# Fitting a nanobody to a kringle domain

A tryptophan marks this site on a kringle domain of human tissue-type plasminogen activator, where aromatic rings lie beside an acidic loop and a short helix. The binder is a nanobody. Every structure and binding outcome here is a computational prediction, with none observed in an experiment.

Target sequence: CYFGNGSAYRGTHSLTESGASCLPWNSMILIGKVYTAQNPSAQALGLGKHNYCRNPDGDAKPWCHVLKNRRLTWEYCDVPSC

Starting nanobody: EVQLVESGGGLVQPGRSLTLSCAASGFTVSGRYVGWYRQAPGKQRELVAAIARILIYYADSVKGRFTISRDNAKNSIYLQMNSLRPEDTALYYCAIAVREYIKFFDPEDMDYWGQGTQVTVSS

A model of the two together, with the target as the first chain:
């Protein structure tokens, strides 16, 4: 579960509300994107070599990058609030 | 009314440095998503550097050479460009998003843009 908006969430949930699997934050597909594990400041935001839901931008709840119809997008995760 | 005014562009030789400034008025840059973009002739506008709250991003082509910074007291955004190369030649824009959250920093995600300042790196 996550507290507040989940900006401190560091659990291992990796599925979105639509049931899609999160892309790893270090995925090559994310080259050129801001929220990636390759960004030197990303580790403080919980991004790393994993595909777990995180909230690096302070949105309403944890989210992740997904591929839908071979297009990169994002979705909120179906991780329960505490 | 929001205005962004870029300055500091010019013609320089390869290996030199330039500092671009973006003065904002009508809008506070503190805590906002801000970015520098560039567009070379015949190319798409691309993100060069961004500040996403506390996270700082650089495109791979400029990493280690360019530094983005924000001065909240002067309500301004800067891009320090060192070791300039001919491929850095482009019209450089600053941009700000007013939305609380953006994920991709595509040009379509940014709400306000400056008019741009030209940087030309040539012998």

Numbering runs sequentially along each chain and follows no antibody scheme. The binder's CDR2 loop lies against target Y35 and the helix bearing S41, A42 and L45. Its CDR3 loop meets the tryptophan, W74, and the acidic loop, D57 to D59. Each variant is made from, and compared with, the best design so far: the incumbent.

## I56P

Problem: In CDR2, binder I56 hydrogen-bonds through its backbone to target N39 and S41. Is I56P predicted to make a better binder?

Solution: No, it is about the same, and I56 stays. Proline keeps no steady contact, while binder L55 trades target Y35 and N39 for S41. Those backbone bonds appear dispensable here.

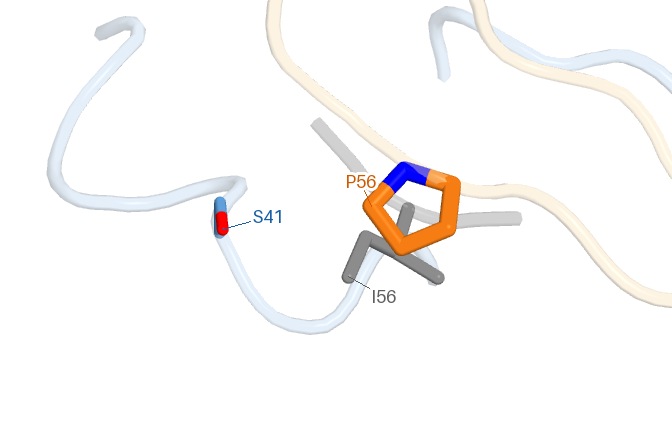
I56P is shown with target S41, with the old side chain gray, the new one orange and the target blue. These views use one predicted model apiece and draw its polar contacts as dashes; the text goes by what most predictions agree on, which may be fewer bonds.

## I54S and L55F

Problem: Binder I54 rests against target L45, and its CDR2 neighbour L55 nestles among target Y35, N39, A42 and L45. Do I54S and L55F give better predicted affinity than the incumbent has?

Solution: No, poorer, and both are dropped. The model cannot place this variant reliably. Serine may surrender hydrophobic contact, or phenylalanine may crowd the helix, but the pair cannot tell us which.

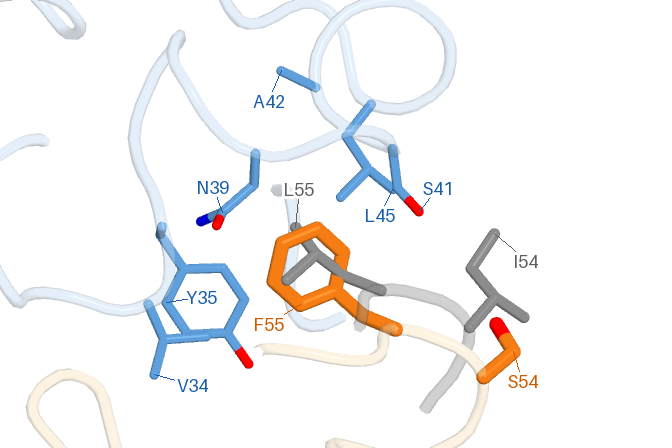
I54S and L55F are shown with target Y35, N39, A42 and L45.

## Y33F and R53H

Problem: Binder Y33, in CDR1, grazes target Y35 and D57, and R53, in CDR2, just reaches D57. Is the binder expected to be worse after Y33F and R53H?

Solution: No, it is predicted to bind about the same, and neither change is kept. H53 lies against target D57 and hydrogen-bonds to its backbone, F33 still brushes Y35, and binder L55 loses target N39. The tyrosine hydroxyl seems to matter little, unless the effects cancel.

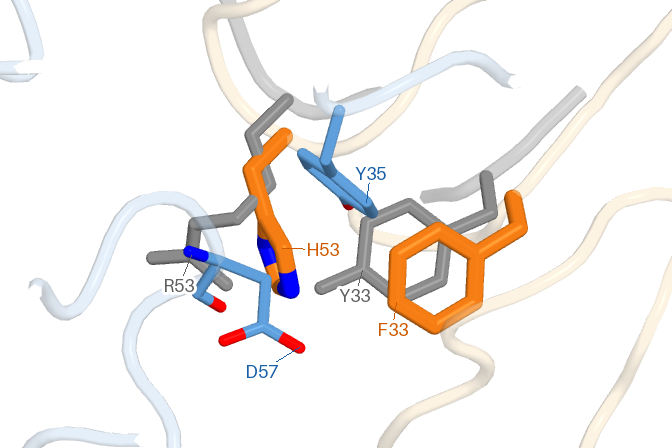
Y33F and R53H appear with target Y35 and D57.

## Y101H

Problem: In CDR3, binder Y101 covers target D57, G58 and D59 and hydrogen-bonds to the G58 backbone. Does Y101H make a better binder in the model?

Solution: No, it makes little difference, and the incumbent stands. Histidine bonds to the backbones of target D57 and G58 and touches G58 and D59, while binder L55 and I56 lose target N39. One polar ring apparently substitutes for another.

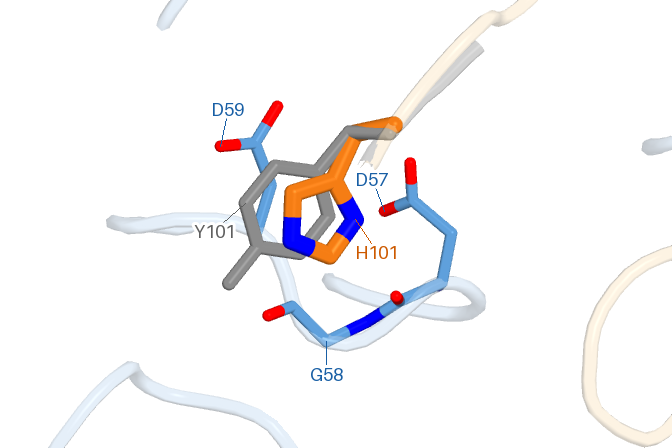
Y101H is drawn with target D57, G58 and D59.

## Y101L

Problem: Leucine cannot offer the side-chain hydrogen bonding that binder Y101 brings to the acidic loop. Does Y101L improve computed affinity?

Solution: No, it comes out about equal, and tyrosine stays. Leucine still touches target D57 and D59. Binder F105 gains target Y35, while binder L55 and F104 lose target N39 and H65, respectively. The bond to G58 is probably worth little by itself.

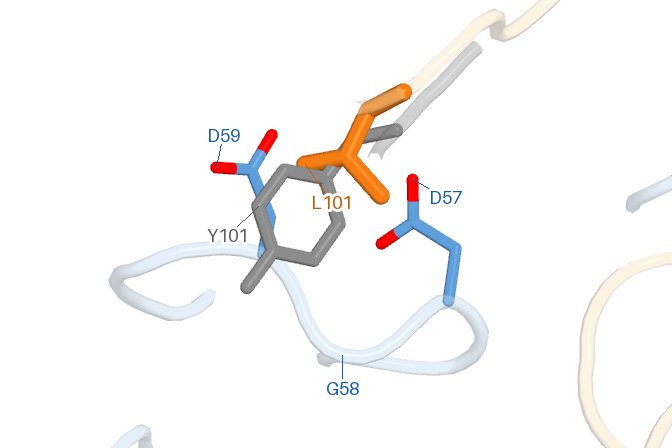
Y101L is drawn with target D57, G58 and D59.

## L55I and F104T

Problem: Binder L55 sits between target Y35 and the helix, while F104, in CDR3, spreads over target K33, H65, L72, T73 and W74. Do L55I and F104T leave a worse predicted binder?

Solution: No, it fares about the same, and the pair is set aside. I55 meets target Y35, S41, A42 and L45, but T104 only skims K33. Binder I56 loses its bond to target N39, and binder K103 its close packing with D57. Either the phenyl ring contributes modestly or isoleucine offsets its loss.

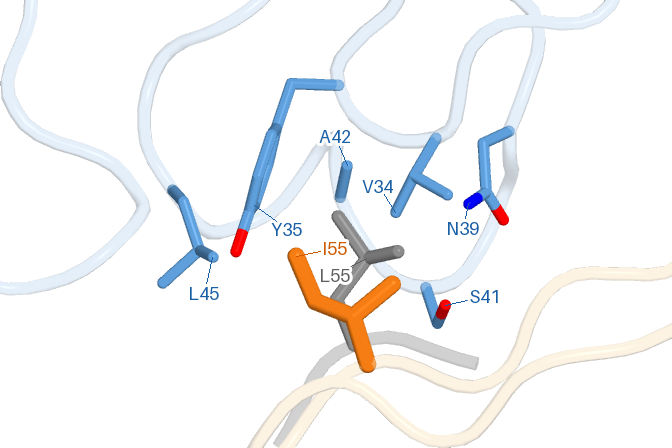
L55I is shown among target Y35, S41, A42 and L45.

## Y33D and K103P

Problem: Binder K103 lies against target W63 and W74 and forms salt bridges with D57 and D59. Binder Y33 lightly touches target Y35 and D57. Are Y33D and K103P predicted to make a better binder?

Solution: No, a far worse one, with no dependable modelled complex, and both are discarded. Proline removes a positive charge suited to this acidic, aromatic pocket and constrains the loop. That is a likely cause, though the new aspartate could also repel target D57.

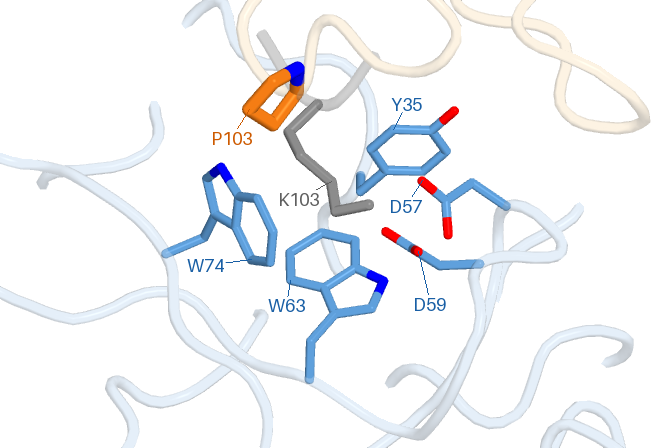
K103P appears with target D57, D59, W63 and W74.

## L55E and Y101N

Problem: Binder L55 contacts target Y35 and the helix, and binder Y101 the acidic loop. Do L55E and Y101N raise predicted affinity above the incumbent's?

Solution: No, they lower it, and neither is kept. The binding geometry is uncertain. Placing a glutamate's charge among largely nonpolar neighbours is plausibly costly, although asparagine may share the blame.

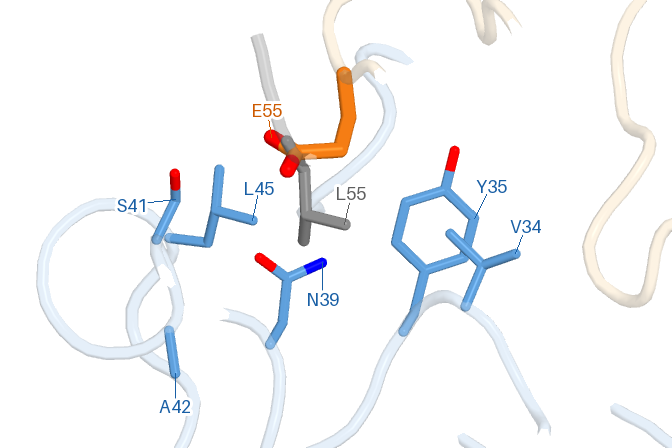
L55E is shown among target Y35, N39, A42 and L45.

## L55Y

Problem: Now binder L55 changes alone, amid target Y35, N39, A42 and L45. Is the binder expected to be worse after L55Y?

Solution: Yes, it is predicted to bind worse, so leucine stays. No trustworthy structure emerges, but this result and the earlier phenylalanine variant suggest a space too tight for an aromatic ring.

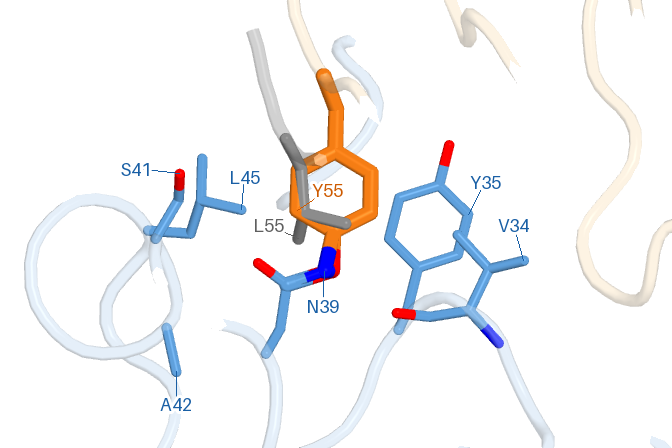
L55Y is shown among target Y35, N39, A42 and L45.

## F105I and D106W

Problem: In CDR3, binder F105 leans on target V34, and binder D106 grazes target K33. Do F105I and D106W make a better binder in the model?

Solution: No, a worse one, and both are dropped. With the complex unresolved, we can only infer that isoleucine covers V34 less well, or that bulky tryptophan suits K33 less than an acid does.

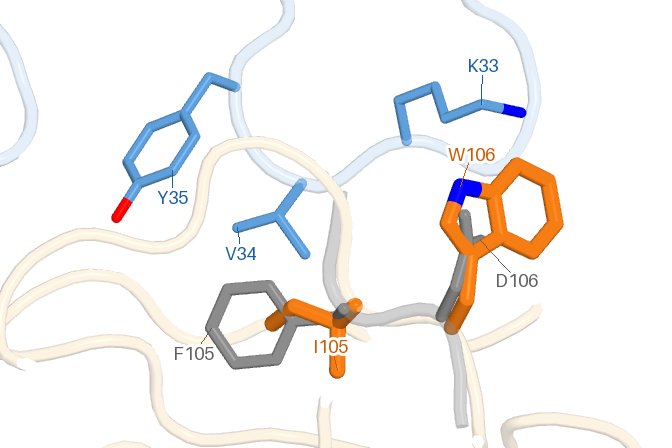
F105I and D106W appear with target K33, V34 and Y35.

## Y101H, K103R and F105I

Problem: Binder Y101 lines the acidic loop, K103 pairs with its aspartates, and F105 touches target V34. Do Y101H, K103R and F105I give better computed affinity?

Solution: No, far poorer, and the incumbent remains. The model finds no convincing arrangement. Since Y101H alone is neutral, suspicion falls on the other changes. Arginine keeps the charge, but its broad tip may fit poorly where lysine's small one sits. F105I may also contribute.

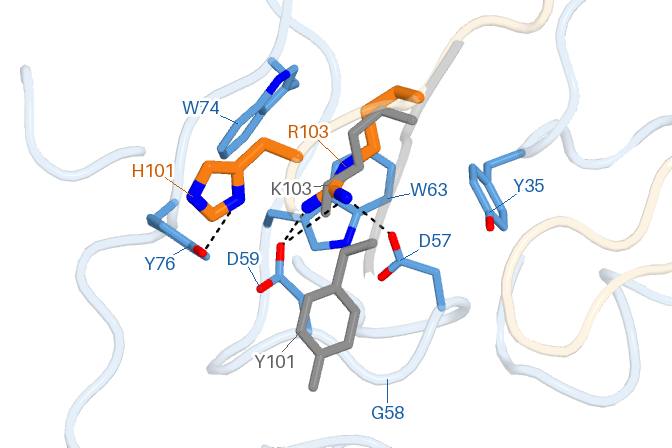
K103R and Y101H are drawn with target D57, D59, W63 and W74.

## L55I and Y101H

Problem: Binder L55 still faces target Y35, N39 and the helix, and binder Y101 the acidic loop. Is predicted binding worse after L55I and Y101H together?

Solution: No, it is better, and this variant becomes the incumbent. I55 fits against target Y35, A42 and L45. H101 contacts target D57 through D59 and hydrogen-bonds to the D57 and G58 backbones. Histidine alone gains nothing, so isoleucine's branched shape probably helps, by itself or in partnership with it.

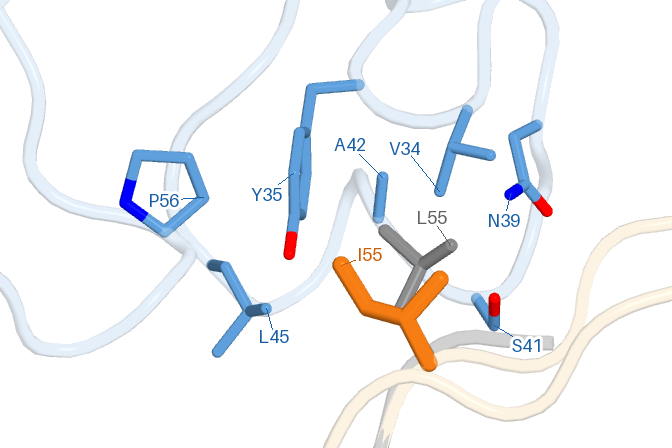
L55I is shown among target Y35, A42 and L45.

## V29I, I54R and I56T

Problem: Binder V29, in CDR1, has no lasting target contact, I54 touches target L45, and the I56 backbone bonds to target N39 and S41. Are V29I, I54R and I56T predicted to make a better binder?

Solution: Yes, and all three carry forward. R54 retains target L45, reaches D57 and hydrogen-bonds to the backbones of target N55 and P56. T56 keeps the N39 bond, and I29 stays off the interface. Binder R53 gains a backbone bond to target Y35, and I55 picks up target N39. Arginine, with its nonpolar stem and positive tip, plausibly suits the stretch between helix and acidic loop, but no variant isolates it.

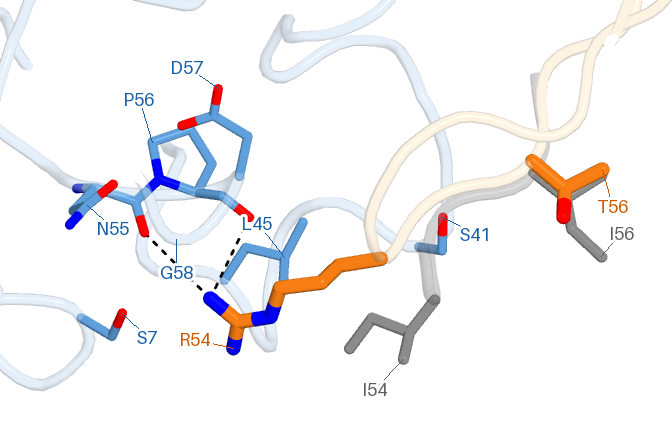
I54R and I56T appear with target S41, L45, N55, P56 and D57.

## A52W, R53Y and F105W

Problem: Binder A52, in CDR2, now brushes target V34 and Y35, where binder F105 also rests. Binder R53 bonds through its backbone to Y35 and touches D57. Do A52W, R53Y and F105W improve on the incumbent's predicted affinity?

Solution: No, it becomes far poorer, and all are rejected. The model cannot settle on a placement. So much aromatic bulk may overcrowd the surface around V34 and Y35, though no single change can be blamed.

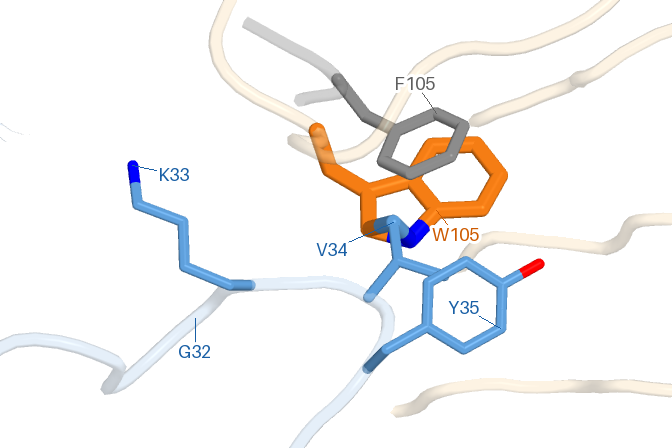
F105W is drawn with target G32, K33, V34 and Y35.

## A52G and E100R

Problem: Binder A52 only skirts target V34 and Y35, and E100, in CDR3, holds no steady contact. Is the modelled binder worse after A52G and E100R?

Solution: Probably yes, so neither is kept. G52 grazes target Y35, and R100 finds no stable partner. Binder R54 trades its bond to target P56 for one to S7, while binder I55 and T56 gain target V34 and S41, respectively. These contacts do not explain the result.

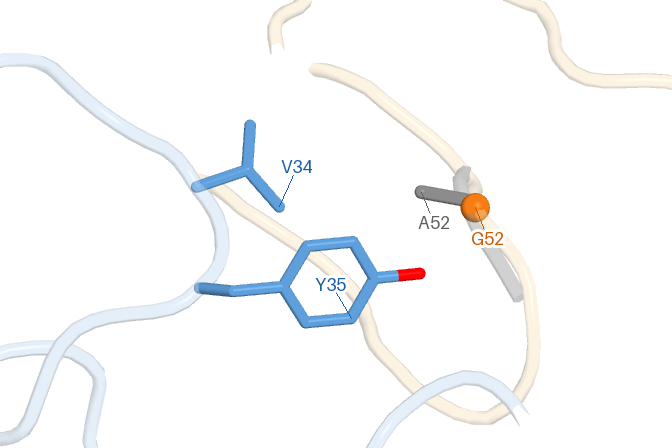
A52G is drawn with target V34 and Y35.

## F104Y

Problem: Binder F104 lies across target K33, H65, L72, T73 and W74. Does adding a hydroxyl through F104Y make a better predicted binder?

Solution: Yes, it does, and the change is kept. Tyrosine gives up K33, retains the other contacts and hydrogen-bonds to target H65 and the T73 backbone. Binder R53 gains a bond to the target G58 backbone, and binder H101 bonds to D59 and touches W74. The hydroxyl likely finds polar partners while the ring preserves the packing.

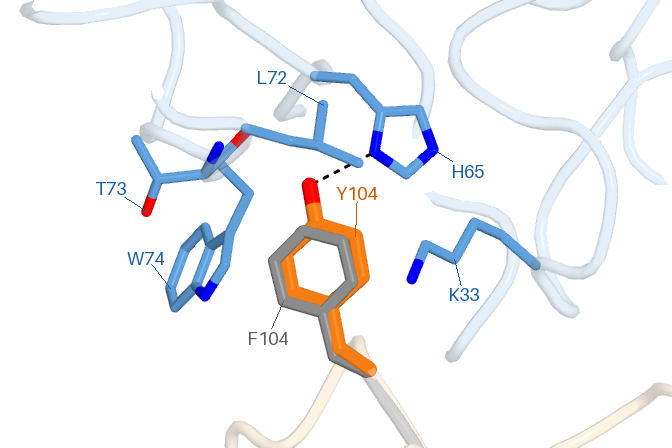
F104Y is shown with target K33, H65, L72, T73 and W74.

## The resulting design

The F104Y variant is the best overall, carrying V29I, I54R, L55I, I56T, Y101H and F104Y. It is predicted to bind far better than the starting nanobody, with moderate confidence in the modelled interface.

Final sequence: EVQLVESGGGLVQPGRSLTLSCAASGFTISGRYVGWYRQAPGKQRELVAAIARRITYYADSVKGRFTISRDNAKNSIYLQMNSLRPEDTALYYCAIAVREHIKYFDPEDMDYWGQGTQVTVSS

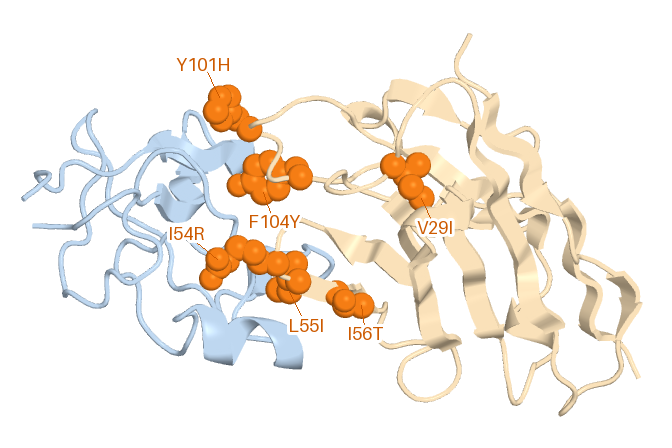
The whole final complex shows the target in pale blue and the binder in pale orange, with side chains that differ from the start as orange spheres.

## What does this target want?

In CDR3, the predictions favor lysine at binder position 103, between target D57, D59, W63 and W74, and tyrosine at 104, bonding to target H65 and T73. Position 101 tolerates several side chains, with histidine favored alongside I55. The best design also keeps F105 against target V34 and Y35, and D106 in a salt bridge with target K33.

In CDR2, they favor a branched aliphatic residue at 55, between target Y35 and the helix. Arginine at 54 reaches toward the acidic loop, though its support comes only in company with I29 and T56.

The predictions disfavor tyrosine at 55. On the less direct evidence of combined changes, they also argue against phenylalanine or glutamate there, against replacing K103 even with arginine, against disturbing F105 and D106, and against piling large rings around target V34 and Y35.